# Substitutions in a nanobody designed against a Peptoniphilus virulence-associated protein D region

The target is the virulence-associated protein D region from Peptoniphilus: MYAIVLDLNFEILKNHFEDPHKIAFDEISHELNKFAFEKTTGNIFIHRLEKDGLKDLYRAINRLSTIPWLKDSIRELRAFKIEDWSNFTSIIKES

The starting nanobody, numbered sequentially like the target, is: QVQLQESGGGLVQPGGSLRLSCAASGSMKDMDLVGWYRQAPGKQRELVAAININGDTTYADSVKGRFTISRDNAKNTVYLQMNSLKPEDTAVYYCTAISLSPLDFYWGQGTQVTVSS

Here is the predicted structure of the unmutated complex.
Amino acid sequence: MYAIVLDLNFEILKNHFEDPHKIAFDEISHELNKFAFEKTTGNIFIHRLEKDGLKDLYRAINRLSTIPWLKDSIRELRAFKIEDWSNFTSIIKES
Amino acid sequence: QVQLQESGGGLVQPGGSLRLSCAASGSMKDMDLVGWYRQAPGKQRELVAAININGDTTYADSVKGRFTISRDNAKNTVYLQMNSLKPEDTAVYYCTAISLSPLDFYWGQGTQVTVSS
């Protein structure tokens, strides 16, 4: 699985959006969903499909690179390969 | 700033081979991902092959097993070895590169590959 981590500059986002956290990430989620990247908790987008992870990553980054307000607002954009993804929420809450 | 220059395109018979090269200004090792797109007449551009900094590769289903992408960081060059070429491989081939910080996507000028009898 591949993941995208996107860190945005909040002060720059204010210049583009009235409610910058919600609107900016909604726009990014809309674009990344086209390439099977789904937002998780926080600023992480996960490609959960077993096939085409690197292919979809390449195409997703190509698309994001054409969005001027996003380029202005990026503090950091990272991509990395995840071997496993685990959710321990229910285990912790049931304890 | 990175500039990409393709070479190695041309006319080839079905079943033949070509090797595309892409020379980059600056260091290719600074690019997080490098790859090749192609555009056939009347079609949208499609990703053909890509390779990341760790050497992981991906290919379009239509070229898997026939095409091989590689990179030589010392020569600032990316290669696409194309074997068992078919008429449907006829397209303009673009070298591409991705930088993530800052976010940039670079395109070469393109090189024509024509597979015809």

All structures and changes in binding described here are computed predictions, not measurements.

## L to F at position 33

Binder L33, in CDR1, rests against the helical target residues L57 and Y58. For the substitution to F, the predicted outcome is essentially no change in affinity. The ring also reaches target L54, while binder L103 loses target L64 and S65, so gains and losses may cancel. The starting design remains the parent, the best design so far.

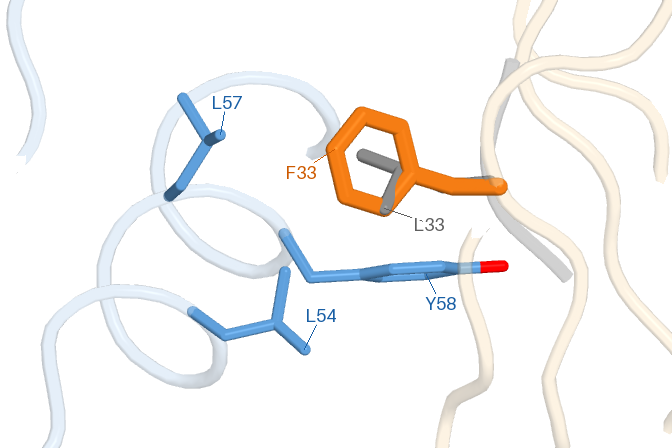
L to F at position 33 with target L54, L57 and Y58, showing the old side chain in gray, the new one in orange and target residues in blue. Only one of the repeated predictions is pictured each time, with dashes for its possible hydrogen bonds; the text counts only contacts that most of the models share.

## P to R at position 102

Binder P102, in CDR3, makes no lasting contact with the target. Predicted affinity after the substitution to R is improved. R102 only grazes target K71, but binder L103 trades target L77 for L70 and a backbone hydrogen bond to K71, and binder L33 reaches target L54. Removing the rigid proline may let the loop settle more favorably. This mutant becomes the parent.

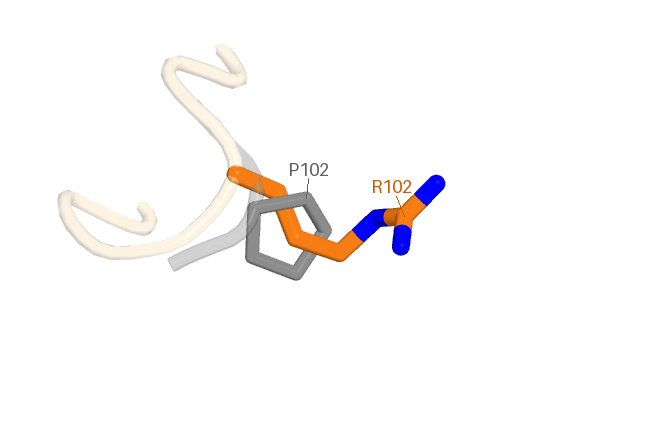
P to R at position 102, with no target residue close enough to be drawn.

## D to I at position 104

Binder D104, in CDR3, forms a salt bridge with target K71. The sequence containing I is predicted to bind more loosely. I104 finds no stable partner, and the backbone hydrogen bond from binder L103 to K71 also disappears. The negative charge probably helps anchor this part of the loop, and D104 stays.

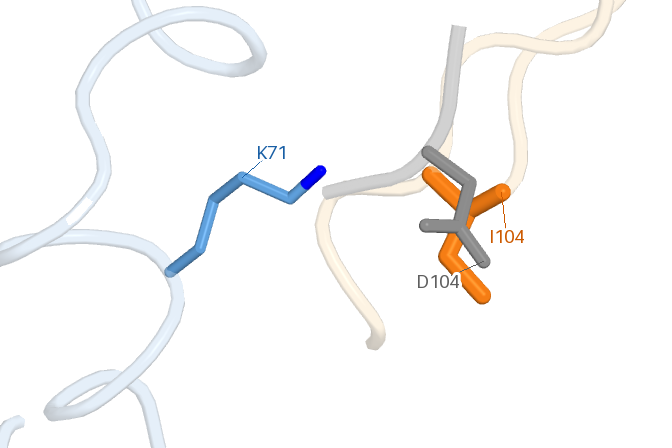
D to I at position 104, with target K71.

## L to W at position 100

Binder L100, in CDR3, lies against target I61 on a helix and L77 and A79 on a strand. With the substitution to W, the complex is predicted to weaken greatly. W100 keeps these contacts and adds target L57, but the indole may be too bulky to sit comfortably between helix and strand. The parent is retained.

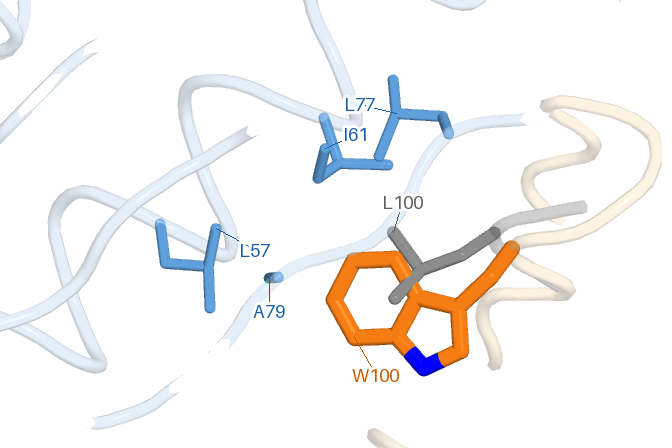
L to W at position 100, with target L57, I61, L77 and A79.

## I to M at position 98

Binder I98, in CDR3, contacts target Y58 and I61. The main point about the substitution to M is that it weakens the predicted interaction. M98 touches the same residues, so the contacts do not explain the loss. A compact, branched side chain may fit more snugly than a flexible one, and I98 is kept.

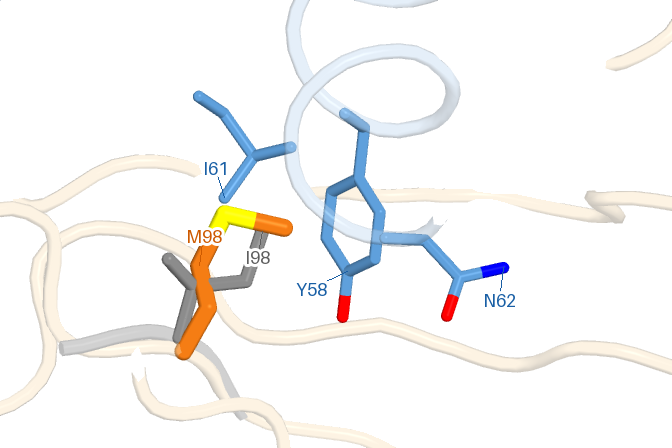
I to M at position 98, with target Y58, I61 and N62.

## L to F at position 100

The parent's L100 meets the nonpolar patch of target I61, L77 and A79. For the substitution to F, the predicted outcome is a loss of affinity. The partners are unchanged. The loss is smaller than with W, consistent with a penalty that grows with ring size, and the mutant is set aside.

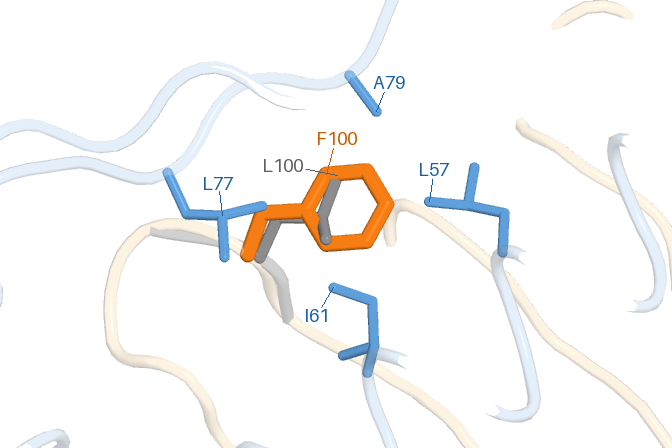
L to F at position 100, with target L57, I61, L77 and A79.

## L to P at position 103

Binder L103, in CDR3, nestles among target L64, S65, L70, K71 and I74, and makes a backbone hydrogen bond to K71. Predicted affinity after the substitution to P is sharply reduced. The mutant cannot be placed reliably on the target, so its contacts are unknown. Proline probably fills less of this site and may also distort the loop. L103 stays.

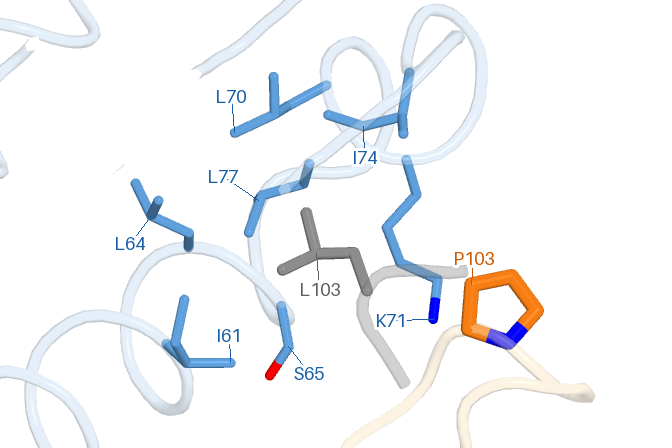
L to P at position 103, overlaid on the parent's pose, with target I61, L64, S65, L70, K71, I74 and L77.

## F to I at position 105

Binder F105, in CDR3, lies against target Y58, I61 and N62. The sequence containing I is predicted to bind far more loosely. I105 touches only target N62 and S65. Binder T96 also loses its backbone hydrogen bond to Y58, and binder L33 and L47 lose target L54 and R59, respectively. The broad ring appears to help seat the binder around Y58, and it is retained.

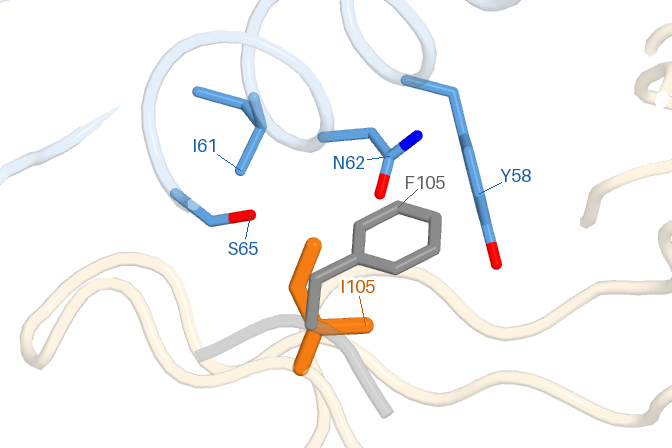
F to I at position 105, with target Y58, I61, N62 and S65.

## T to V at position 58

Binder T58, in CDR2, contacts target L54 and K55. With the substitution to V, the modelled complex weakens. V58 keeps both partners, although binder L47 loses target R59. The two side chains are similar in shape, so the hydroxyl may suit this spot beside a lysine, though no hydrogen bond to the target supports that idea. The parent is unchanged.

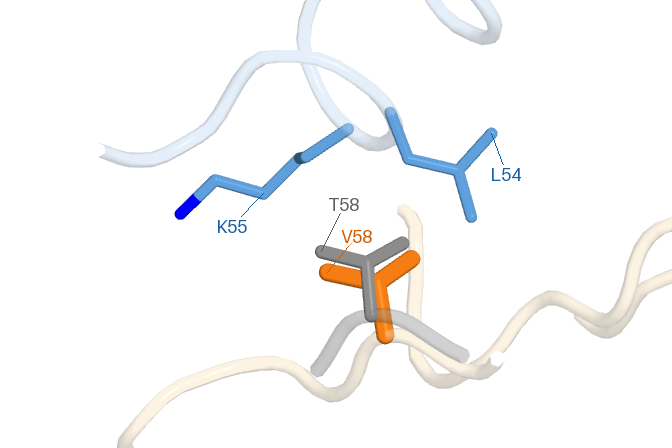
T to V at position 58, with target L54 and K55.

## L to T at position 103

The parent's L103 occupies the site lined by target L64, S65, L70, K71 and I74. The main finding for the substitution to T is that it greatly weakens the predicted interaction. As with P, no trustworthy arrangement of the complex emerges. Both results suggest that this largely nonpolar site needs the reach and hydrophobicity of leucine, which is kept.

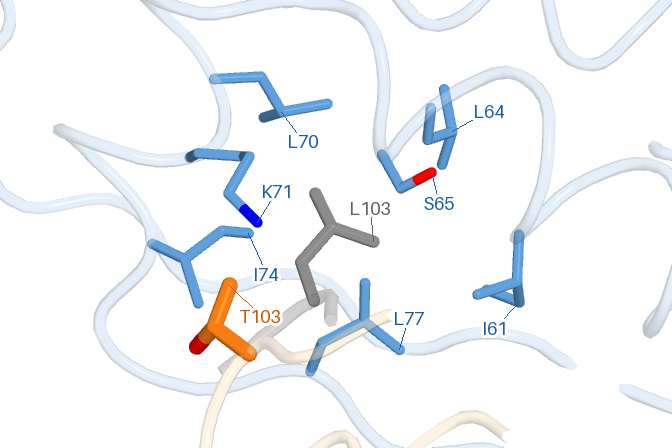
L to T at position 103, overlaid on the parent's pose, with target I61, L64, S65, L70, K71, I74 and L77.

## L to V at position 100

Binder L100 spans target I61, L77 and A79. For the substitution to V, the predicted outcome is roughly unchanged affinity. V100 keeps I61 and L77 and exchanges A79 for R78, while binder L103 regains target L77 but loses its backbone hydrogen bond to K71. The site seems to tolerate a smaller aliphatic side chain better than an aromatic one. The parent keeps L100.

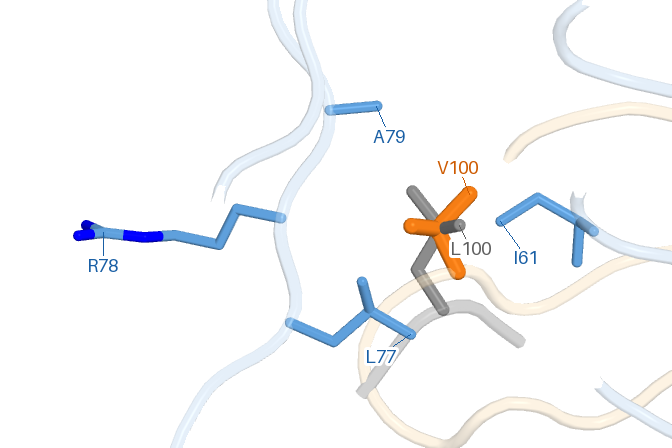
L to V at position 100, with target I61, L77, R78 and A79.

## I to N at position 98

The parent's I98 sits against target Y58 and I61. Predicted affinity after the substitution to N is reduced. N98 retains only I61, and binder L103 loses both its packing and its hydrogen bond with target K71. A polar amide is probably a poor match for this nonpolar surface, although the M mutant suggests that shape matters too. I98 stays.

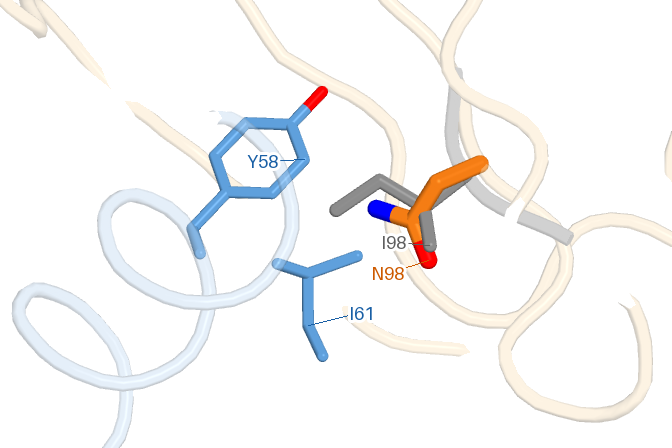
I to N at position 98, with target Y58 and I61.

## S to T at position 101

Binder S101, in CDR3, only brushes target I74 and L77. The sequence containing T is predicted to bind more loosely. T101 adds a marginal contact with target R75, and binder L103 no longer packs against target K71. Branching next to the backbone may disturb the loop without supplying a firm contact in return. The substitution is not carried forward.

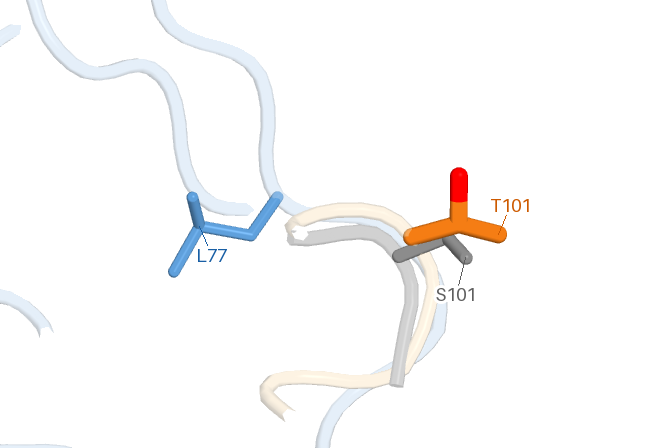
S to T at position 101, with target L77.

## G to R at position 35

Binder G35, in CDR1, forms a backbone hydrogen bond with target Y58. With the substitution to R, the complex is predicted to weaken severely. No dependable binding mode is found. Glycine likely leaves room for the tyrosine to reach the binder's backbone, and a long, charged side chain would crowd that space. G35 is retained.

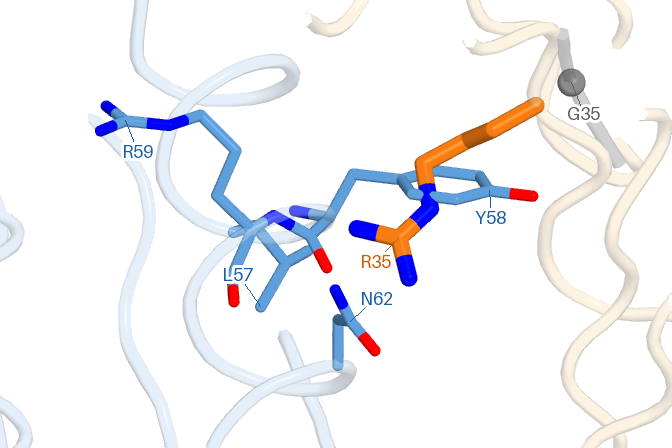
G to R at position 35, overlaid on the parent's pose, with target L57, Y58, R59 and N62.

## L to M at position 33

In the current parent, L33 contacts target L54, L57 and Y58. The main point about the substitution to M is that it strengthens the predicted interaction. M33 keeps L57 and Y58 but loses L54, so the contacts alone do not account for the gain. Its flexible chain may adapt to the helix better than L or F, although F was tried in an earlier parent. This mutant, which also carries R102, becomes the parent.

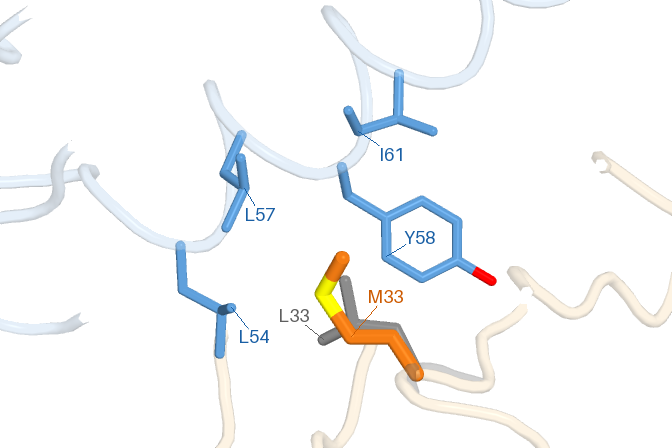
L to M at position 33, with target L54, L57, Y58 and I61.

## M to L at position 31

Binder M31, in CDR1, has no persistent contact with the target. For the substitution to L, the predicted outcome is little or no change in affinity. L31 also stays clear of the target, which probably explains why this conservative exchange matters so little. The parent keeps M31.

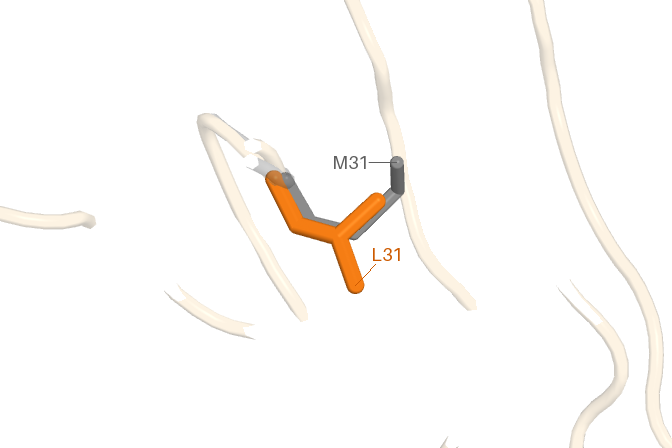
M to L at position 31, with no target residue close enough to be drawn.

## T to P at position 57

Binder T57, in CDR2, lightly touches target L54. Predicted affinity after the substitution to P is reduced. P57 makes the same faint contact, but binder M33 shifts from target L57 to L54, binder Y37 reaches target N62, and binder K64 approaches the like-charged target K55. Proline may reshape the backbone enough to shift the binder unfavorably. T57 stays.

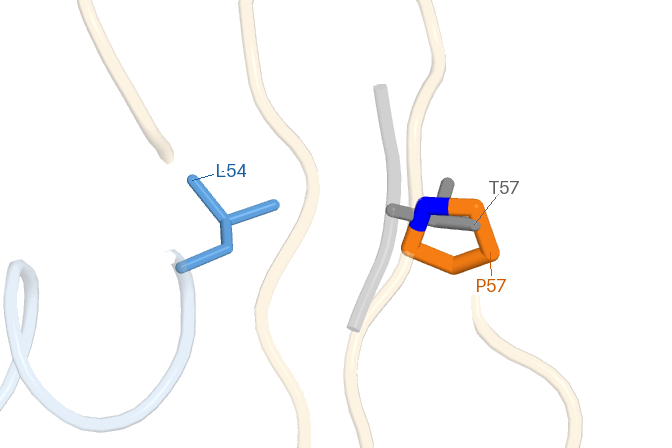
T to P at position 57, with target L54.

## A to Y at position 50

Binder A50, in CDR2, rests against target Y58. The sequence containing Y is predicted to bind much more loosely. Its position on the target cannot be modelled with confidence. As at position 35, a large side chain probably takes up space that the target's tyrosine needs. The parent is retained.

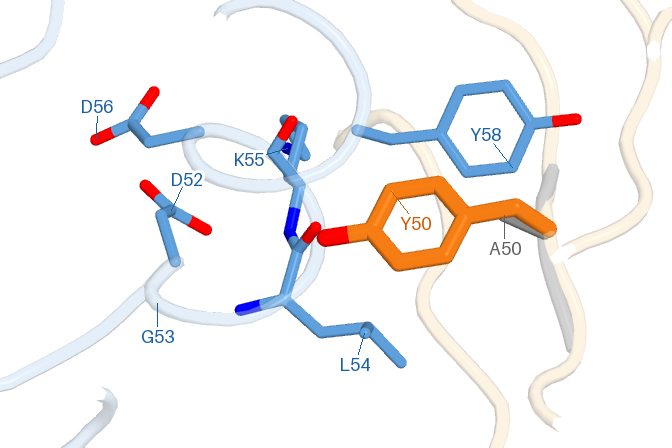
A to Y at position 50, overlaid on the parent's pose, with target D52, G53, L54, K55, D56 and Y58.

## S to R at position 101

The parent's S101 makes only glancing contact with target I74 and L77. With the substitution to R, the modelled complex strengthens. R101 lies against target E76 and forms a backbone-to-backbone hydrogen bond with target L77, while binder L103 gains target I61. Unlike T, the long, positive side chain engages the acidic E76. Together with the backbone bond, this probably outweighs repulsion from nearby target R78. The substitution is carried forward.

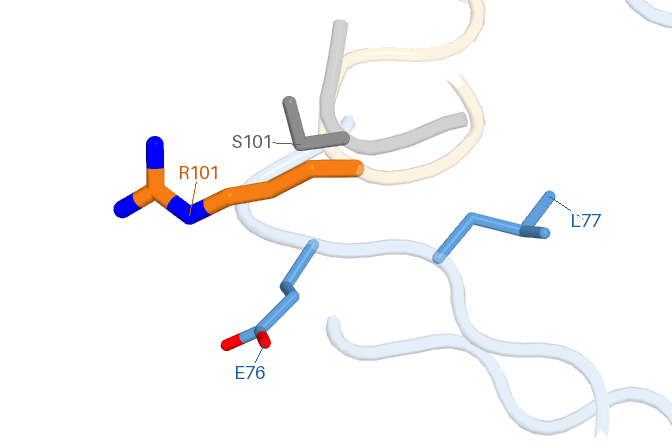
S to R at position 101, with target E76 and L77.

## The final design

The best design overall combines P to R at position 102, L to M at position 33 and S to R at position 101. It is predicted to bind far better than the starting design, although confidence in its modelled interface is only moderate.

Its sequence is: QVQLQESGGGLVQPGGSLRLSCAASGSMKDMDMVGWYRQAPGKQRELVAAININGDTTYADSVKGRFTISRDNAKNTVYLQMNSLKPEDTAVYYCTAISLRRLDFYWGQGTQVTVSS

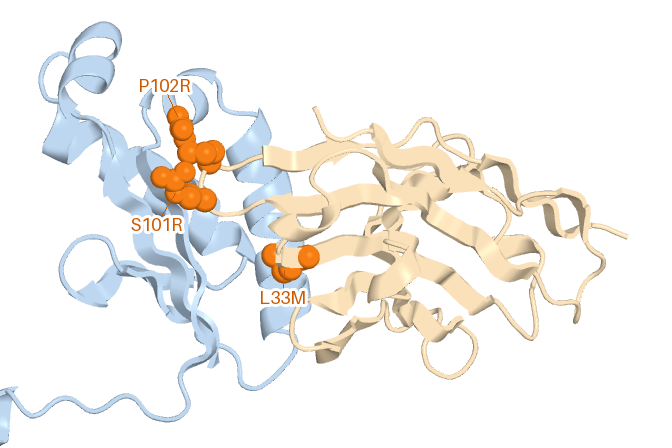
The whole final complex, with the target in pale blue, the binder in pale orange and side chains that differ from the start as orange spheres.

## What the target asks of a binder

The predictions favor a close-fitting cradle for target Y58. Binder G35 and T96 hydrogen-bond to it, while M33, Y37, L47, A50, I98 and F105 surround it. The preferred side chains are small at positions 35 and 50, flexible and nonpolar at 33, branched and nonpolar at 98, and aromatic at 105.

Further along CDR3, the predictions favor L or V at position 100, against target I61 and L77, and L at 103, against target I61, L64, S65, L70 and K71. They also favor R at 101, beside target E76, R in place of proline at 102, and D at 104 to pair with target K71. Binder D56 and D61 form further salt bridges in the final model, with target K81 and K55 respectively, but neither position is varied.

The substitutions to avoid, on these predictions, are bulky residues at 35 and 50, aromatic rings at 100, P or T at 103, and removal of the charge at 104 or the ring at 105. Smaller penalties than those for crowding Y58 follow P at 57, V at 58, M or N at 98, and T at 101. Additional contacts do not by themselves improve predicted binding, and the fit of each side chain appears to matter more.